The target was a carboxymuconolactone decarboxylase family protein from Bradyrhizobium.

Target sequence: MRLSVPRIPPLSDAELTADQAKALEPYFWGNPGNIVRTLAQKPEALSRLTPWVSYFLSRLIDLPPRAKEIVILRTGFLCKSGYEWAHHAIVAVRAGLSEDEIVRIKQGAGAGWSSAEAVLIQAVDELHRDYFISNVTWAELRGHYSEIQCMDVVYTAAFYAQLSMILNTFGVQLEEGLHLDPDLDGGERVSRWS

Starting minibinder sequence: MTRRERARRARRKFRELLKGYPYPGPEPEELTPEQQAALAELDAIVAEYEANPGELDEEDRAELAQATIDVGMVMNYLR

The predicted pose of the binder on its target:
């Protein structure tokens, strides 16, 4: 975690105003996660975010679940978000990544990936570094994925970078029972900020 | 009963059966048969909405977005 306590605290059920409860309602099927309980502090902003959240959780996205989770995990790693990594490491196993493959996402595009998956990781790295995918990488990406799927690579990387900034900056803490990856517990990429 | 009414009923049942469960959600084999049936029912309704997007009015689209989050949170974590 980049912070050990929240800057912006998650709202408990007892703390919700009517507007906050309404904005949180799409997520309230049991125990909404700390990120959405934090974002409910600004209920109008959360309500406008929710349709976009639903796109990435649905089958409407054209990027297959495995590819999507590679993009998300690489983005969360580069953004140094322990929260995003912890949640999506679980989802990635369910999407067909092995534990070994999840570790190799930290190592980058050169860590024994297929050409199709190496270029996903390369594209995320370029988006993170340059906010742009180079012509060479774009051409290679299009060789493996449809144009619509390539749009979803950019959408996914951008959205989860946005979530990582939110998670990191607001100090959103992991829910009970989740494990923080030691490489993302105030690790080397955040040492000059601690 | 309308498609929207079926969706709202299925979401209500789903949310009651999964009330208080941890986030991220449990593994599929950790769900009771009733919870699994409620998930399957709601997922089928989401699939019906996705197959017929051109017929959706504003309320249908709002219902789809909410149902998609419910199913997606479980399906993405439970597979």
């Amino acid at each position: 975690m980049r912070l050990s306590v929240p800057r912006i605290p998650p709202l408990s059920d007892a703390e919700l105003t009517a507007d906050q409860a309404k904005a949180l309602e799409p997520y309230f099927w049991g125990n909404p996660g700390n990120i959405v309980r934090t974002l409910a502090q600004k209920p109008e902003a959360l309500s406008r975010l929710t349709p976009w959240v639903s796109y990435f959780l649905s089958r409407l996205i054209d990027l297959p679940p495995r590819a999507k989770e590679i993009v998300i995990l690489r983005t969360g790693f580069l953004c140094k978000s322990g929260y995003e990594w912890a949640h999506h490491a679980i989802v990635a196993v369910r999407a067909g990544l092995s534990e070994d493959e999840i570790v190799r996402i930290k190592q980058g595009a050169g860590a024994g990936w297929s050409s199709a998956e190496a270029v996903l990781i390369q594209a995320v790295d370029e988006l993170h570094r340059d906010y742009f995918i180079s012509n060479v990488t774009w051409a290679e990406l299009r060789g493996h994925y449809s144009e619509i799927q390539c749009m979803d690579v950019v959408y996914t990387a951008a959205f989860y970078a946005q979530l990582s900034m939110i998670l990191n900056t607001f100090g959103v803490q992991l829910e009970e029972g989740l494990h923080l990856d030691p490489d993302l517990d105030g690790g080397e990429r955040v040492s000059r900020w601690s | 009963m309308t498609r929207r009414e079926r969706a709202r009923r299925a979401r209500r049942k789903f949310r009651e059966l999964l009330k208080g469960y941890p986030y991220p959600g449990p593994e599929p084999e950790e769900l009771t048969p009733e919870q699994q049936a409620a998930l399957a029912e709601l997922d089928a309704i989401v699939a019906e909405y996705e197959a017929n997007p051109g017929e959706l009015d504003e309320e249908d689209r709002a219902e789809l977005a909410q149902a998609t989050i419910d199913v997606g949170m479980v399906m993405n974590y439970l597979r």

All structures, and the effect of every edit, were predicted by computation rather than measured.

## Trial 1: Leu18→Val and Arg79→Leu

Binder Leu18, in helix 1, lay against target Trp29, and the terminal Arg79 against target Pro65. Predicted affinity was essentially unchanged, so the starting design remained the parent sequence. Val18 kept the tryptophan contact, while Leu79 met target Ile35, Val53 and Leu163 and hydrogen-bonded through its backbone to target His88. The added hydrophobic contact brought no evident benefit.

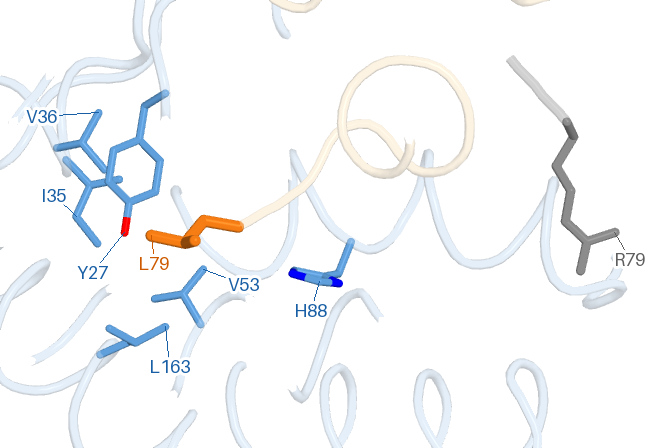
Arg79→Leu near target Ile35, Val53, His88 and Leu163 (blue), with the old side chain gray, the new one orange and the old binder overlaid on the new pose. Throughout, dashed lines are the polar contacts of just the one model drawn; the text goes by what most predictions agree on, which may be fewer bonds.

## Trial 2: Ile69→Trp

Ile69, in binder helix 3, nestled among target Pro26, Tyr27, Thr50, Ser54 and Leu57. The tryptophan variant underperformed in silico and was dropped. It could not be placed reliably on the target; the indole was probably too bulky for a site that fitted isoleucine.

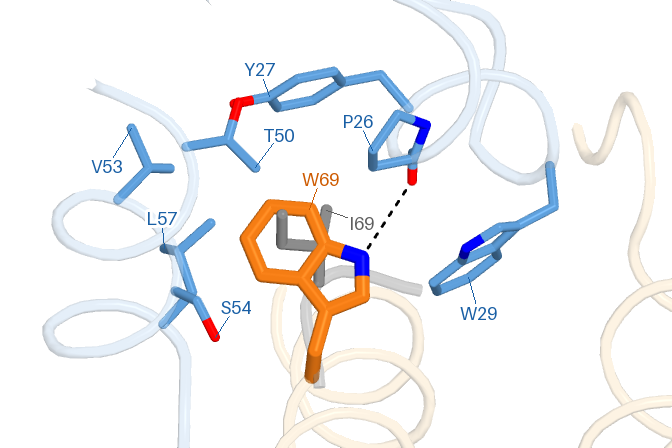
Ile69→Trp with target Pro26, Tyr27, Thr50, Ser54 and Leu57.

## Trial 3: Leu18→Met and Tyr21→Met

Binder Leu18 rested on target Trp29, while loop residue Tyr21 grazed target Gly30 and Asn31. The pair made no appreciable difference to predicted affinity and was not kept. Both methionines contacted the tryptophan, but binder Glu27 lost its salt bridge to target Arg94, perhaps offsetting any gain.

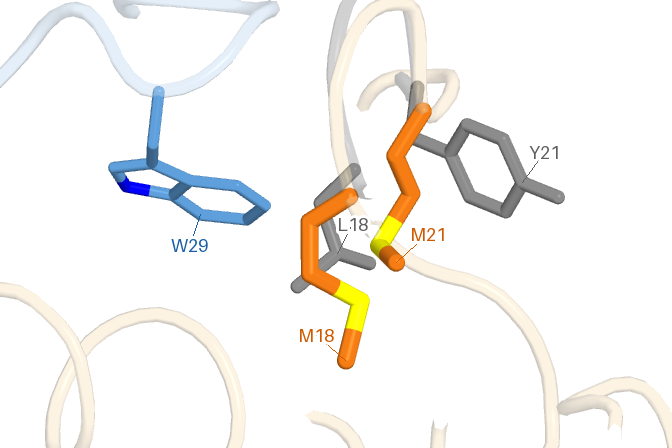
Tyr21→Met and Leu18→Met beside target Trp29.

## Trial 4: Pro24→Ile and Glu50→Arg

In the binder, loop residue Pro24 touched target Ile90, and Glu50 in helix 2 touched target Leu60. Predicted affinity decreased, and the parent sequence stood. No dependable binding pose emerged. Losing proline may have loosened the loop, or arginine may have been repelled by target Arg59, but neither edit was tested alone.

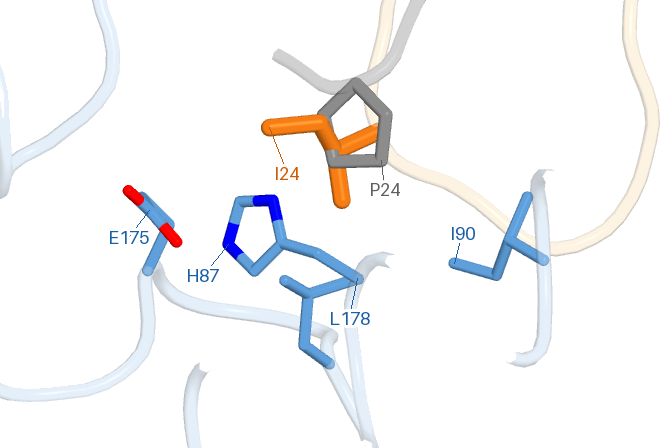
Pro24→Ile with target His87, Ile90, Glu175 and Leu178.

## Trial 5: Asp70→Gln

Asp70, in binder helix 3, only brushed target Pro26 and Trp29. This edit was expected to help and entered the parent sequence. Gln70 lay against the tryptophan, and binder Ile69 and Asn76 gained contacts with target Val53 and Val91, respectively, though some contacts elsewhere disappeared. A longer, neutral side chain plausibly suited the aromatic surface better than a carboxylate, which is costly to strip of water.

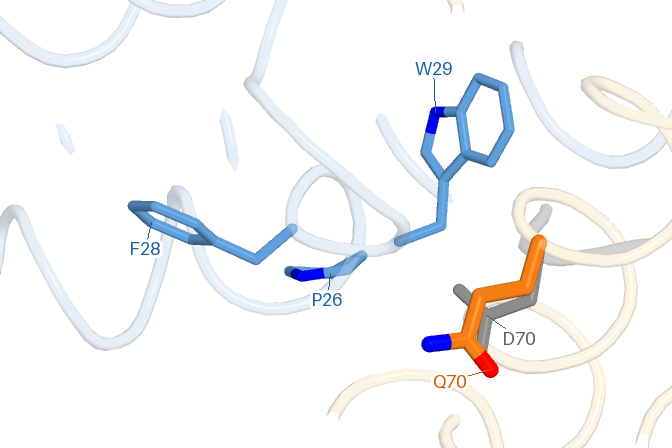
Asp70→Gln beside target Pro26, Phe28 and Trp29.

## Trial 6: Arg11→Met and Leu78→Phe

Binder Arg11, in helix 1, formed a salt bridge with target Glu25, and Leu78, in helix 3, contacted target Trp29. The variant roughly matched the parent sequence in silico and was set aside. Neither new residue held a lasting target contact, suggesting that the two original interactions were dispensable.

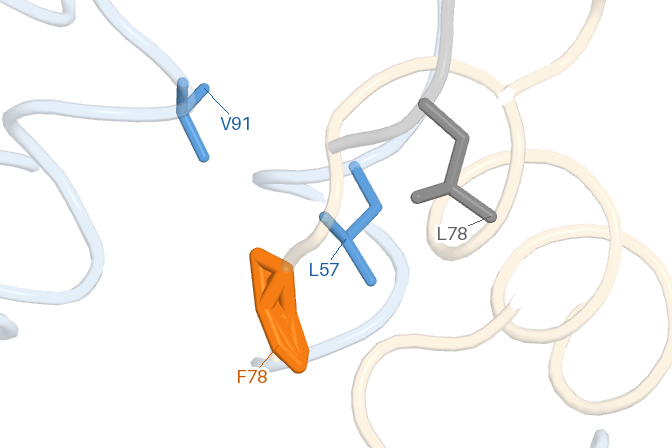
Leu78→Phe with target Leu57 and Val91, the old binder overlaid on the new pose.

## Trial 7: Gln66→Ala

Gln66, in binder helix 3, sat against target Pro26. Predicted affinity increased greatly, and the edit was carried forward. Ala66 touched the same proline, so the contacts did not explain the gain. Alanine may have stabilized the helix or allowed a close fit without immobilizing a long polar side chain.

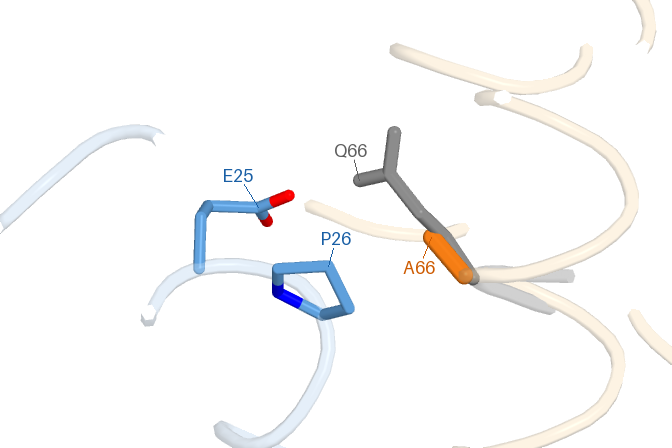
Gln66→Ala beside target Glu25 and Pro26.

## Trial 8: Val46→Glu

Binder Val46, in helix 2, made only marginal contact with target Arg59. Glutamate was expected to hurt and was not retained. It skimmed target Ser58 and Arg59 without forming a salt bridge, so it probably introduced a poorly compensated charge where a nonpolar group had been.

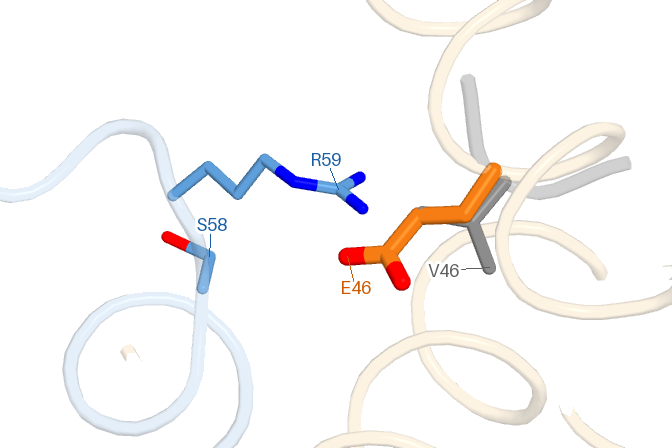
Val46→Glu near target Ser58 and Arg59.

## Trial 9: Leu18→Met and Pro53→Leu

Binder Leu18 now only grazed target Trp29 and Gly30, and Pro53, in helix 2, had no consistent target partner. The variant outperformed the parent sequence in silico and replaced it. Met18 stayed peripheral, whereas Leu53 reached target Leu60. That hydrophobic contact, or removing proline from a helix, could explain the gain, although the edits were not separated.

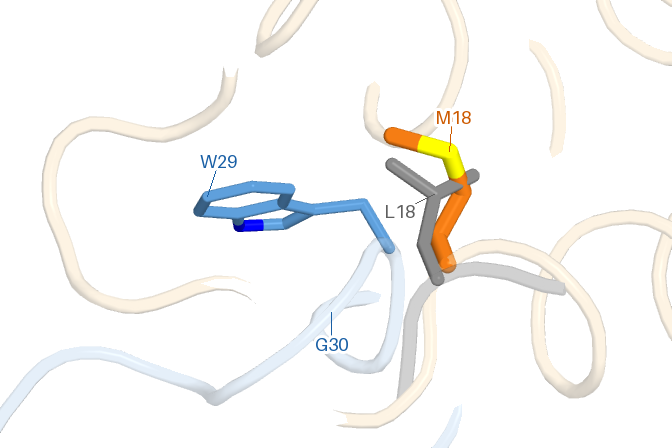
Leu18→Met near target Trp29 and Gly30.

## Trial 10: Gly25→Leu

Binder loop residue Gly25 lightly touched target Trp29 and Arg94. With leucine, predicted affinity stayed about level, so glycine remained. Leu25 leaned on the tryptophan and hydrogen-bonded through its backbone to the arginine. Binder Tyr77 lost its packing against that arginine, so contacts may simply have been traded.

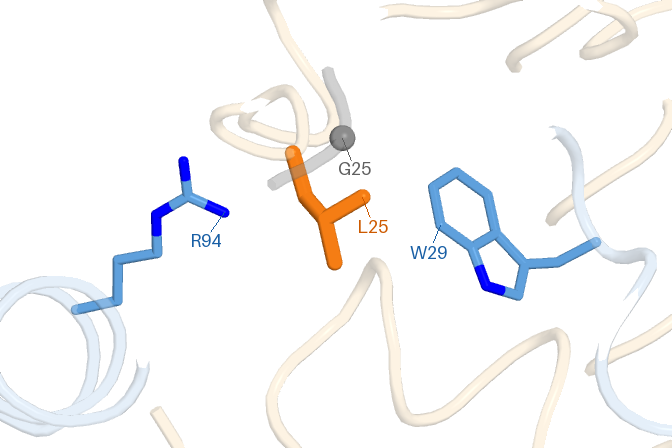
Gly25→Leu with target Trp29 and Arg94.

## Trial 11: Ala65→Asp and Gln70→Asn

In binder helix 3, Ala65 brushed target Pro51 and Ser54, and Gln70 rested on target Trp29. The pair was expected neither to help nor to hurt, and was left out. Asp65 engaged both its neighbors more fully and hydrogen-bonded to the serine. Asn70 kept the tryptophan contact and bonded to the backbone of target Pro26. These hydrogen bonds may only have replaced bonds to water.

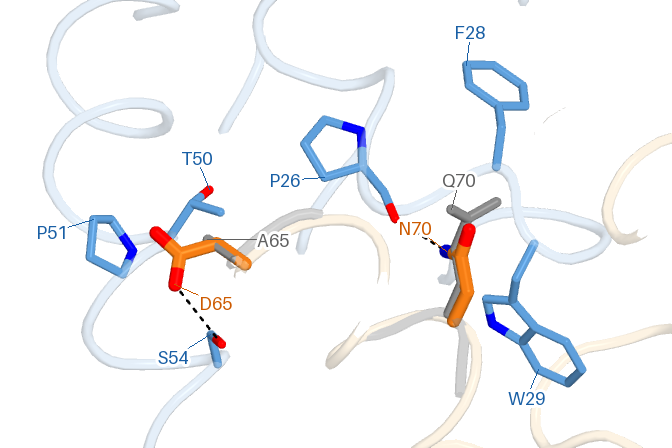
Gln70→Asn and Ala65→Asp with target Pro26, Trp29, Pro51 and Ser54.

## Trial 12: Val74→Arg

Val74, in binder helix 3, sat at the fringe of target Trp29. Predicted affinity hardly moved, and valine stayed. Arg74 made fuller contact with the ring, but the cost of confining a flexible, charged side chain may have cancelled the benefit.

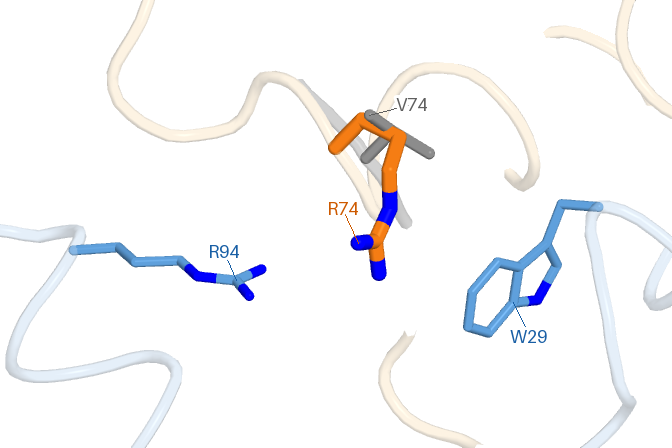
Val74→Arg near target Trp29 and Arg94.

## Trial 13: Thr68→Ser and Tyr77→Arg

On binder helix 3, Thr68 contacted target Ser54 and Ser58, and Tyr77 contacted target Arg94. In silico, the variant performed much like the parent sequence, which was retained. The pose shifted: Ser68 made only faint contacts, while Arg77 met target Ile90 and formed a backbone hydrogen bond to target Arg94. New contacts from binder Met18 and Tyr21 to target Trp29 may have balanced losses such as binder Glu27's salt bridge.

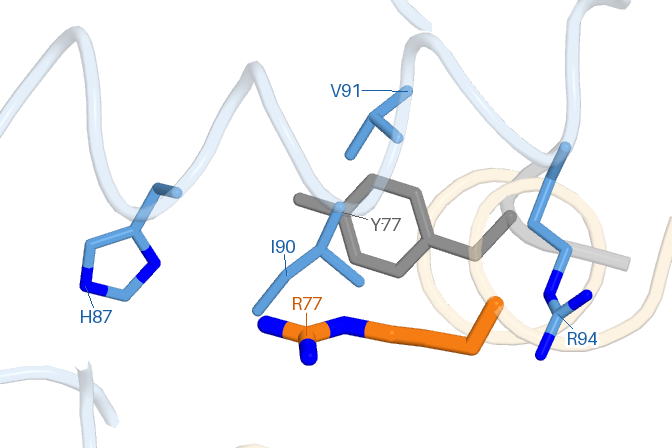
Tyr77→Arg with target His87, Ile90, Val91 and Arg94.

## Trial 14: Gln70→Asn

Binder Gln70, lying against target Trp29, was this time shortened on its own. No clear change in predicted affinity followed, and glutamine stayed. Asn70 exchanged the ring contact for a hydrogen bond to the backbone of target Pro26. Since either amide served, removing aspartate's charge probably mattered more in trial 5 than adding length.

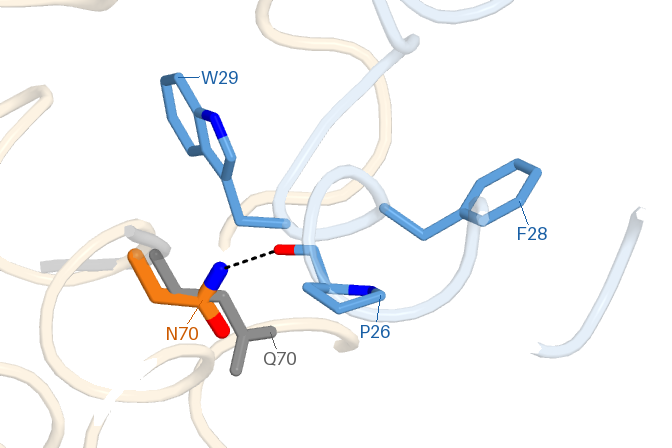
Gln70→Asn beside target Pro26, Phe28 and Trp29.

## Trial 15: Phe14→Leu and Glu29→Ile

Binder Phe14, in helix 1, just reached target Trp29, while binder loop residue Glu29 had no persistent target contact. Together the edits increased predicted affinity, and both were kept. Neither new residue engaged the target steadily, but binder Tyr77 gained contact with target Trp29 and a hydrogen bond to target His87. Binder Arg79 no longer sat near the like-charged target Arg59, though binder Glu27 lost its salt bridge. The benefit was probably indirect and could not be assigned to either edit.

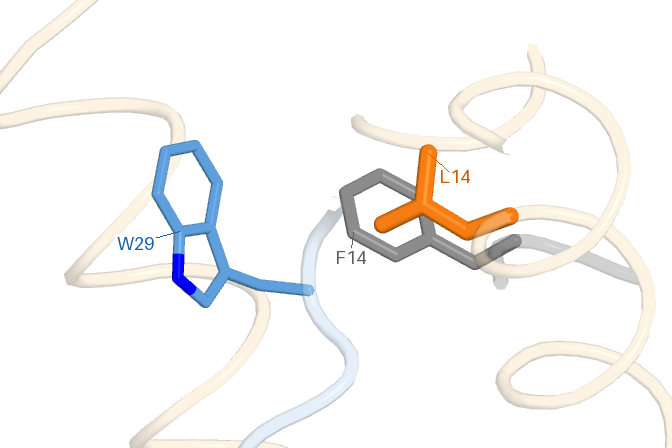
Phe14→Leu with target Trp29.

## Trial 16: Arg15→Met and Tyr77→Arg

Binder Arg15, in helix 1, formed a salt bridge with target Glu25 and touched target Phe28. Binder Tyr77 contacted target Trp29, Ile90 and Val91, with hydrogen bonds to target His87 and Arg94. Predicted affinity was about the same, and neither edit was adopted. Met15 retained only the phenylalanine contact and Arg77 only the histidine bond. New contacts from binder Met18 to target Trp29 and from binder Leu78's backbone to target Arg94 may have compensated.

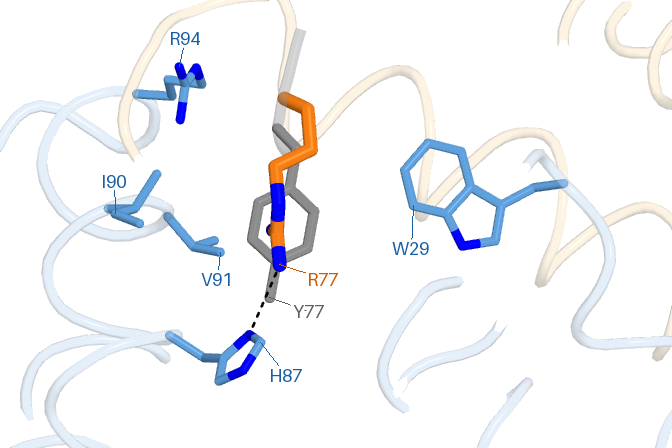
Tyr77→Arg with target Trp29, His87, Ile90, Val91 and Arg94.

## Final design

The best design came from trial 15 and carried Phe14→Leu, Leu18→Met, Glu29→Ile, Pro53→Leu, Gln66→Ala and Asp70→Gln. It far outperformed the start in silico, and its interface was predicted with confidence.

Final sequence: MTRRERARRARRKLRELMKGYPYPGPEPIELTPEQQAALAELDAIVAEYEANLGELDEEDRAELAAATIQVGMVMNYLR

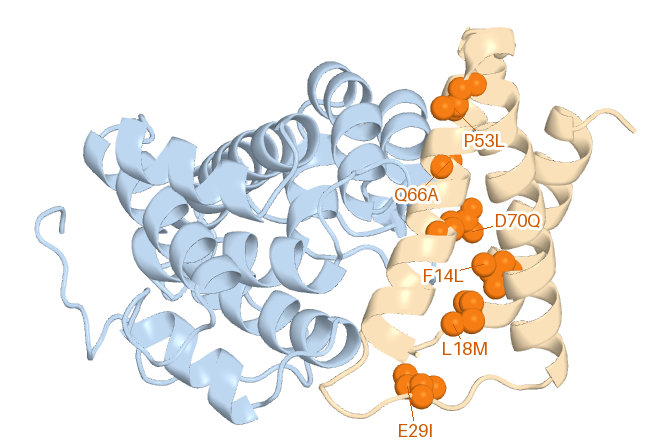
The final complex, with the target pale blue, the binder pale orange and side chains that differ from the start as orange spheres.

## What the predictions favored

Binder helix 3 carried much of the modelled interface. The predictions favored small Ala66 against target Pro26, aliphatic Ile69 among target Pro26, Tyr27, Val53, Ser54 and Leu57, and a neutral amide at position 70 near target Trp29. That tryptophan was a hub for nonpolar packing, also meeting binder Tyr23, Pro24, Met73, Val74 and Tyr77, although arginine was tolerated at 74 and, in paired edits, at 77. On binder helix 2, acidic Asp43 and Glu50 paired with target Arg59, and hydrophobic Leu53 met target Leu60.

The predictions disfavored tryptophan at binder position 69, glutamine at 66, aspartate at 70, glutamate at 46, and Pro24→Ile combined with Glu50→Arg. Either salt bridge to target Glu25 appeared expendable, and extra hydrogen bonds or further packing around target Trp29 often left predicted affinity unchanged.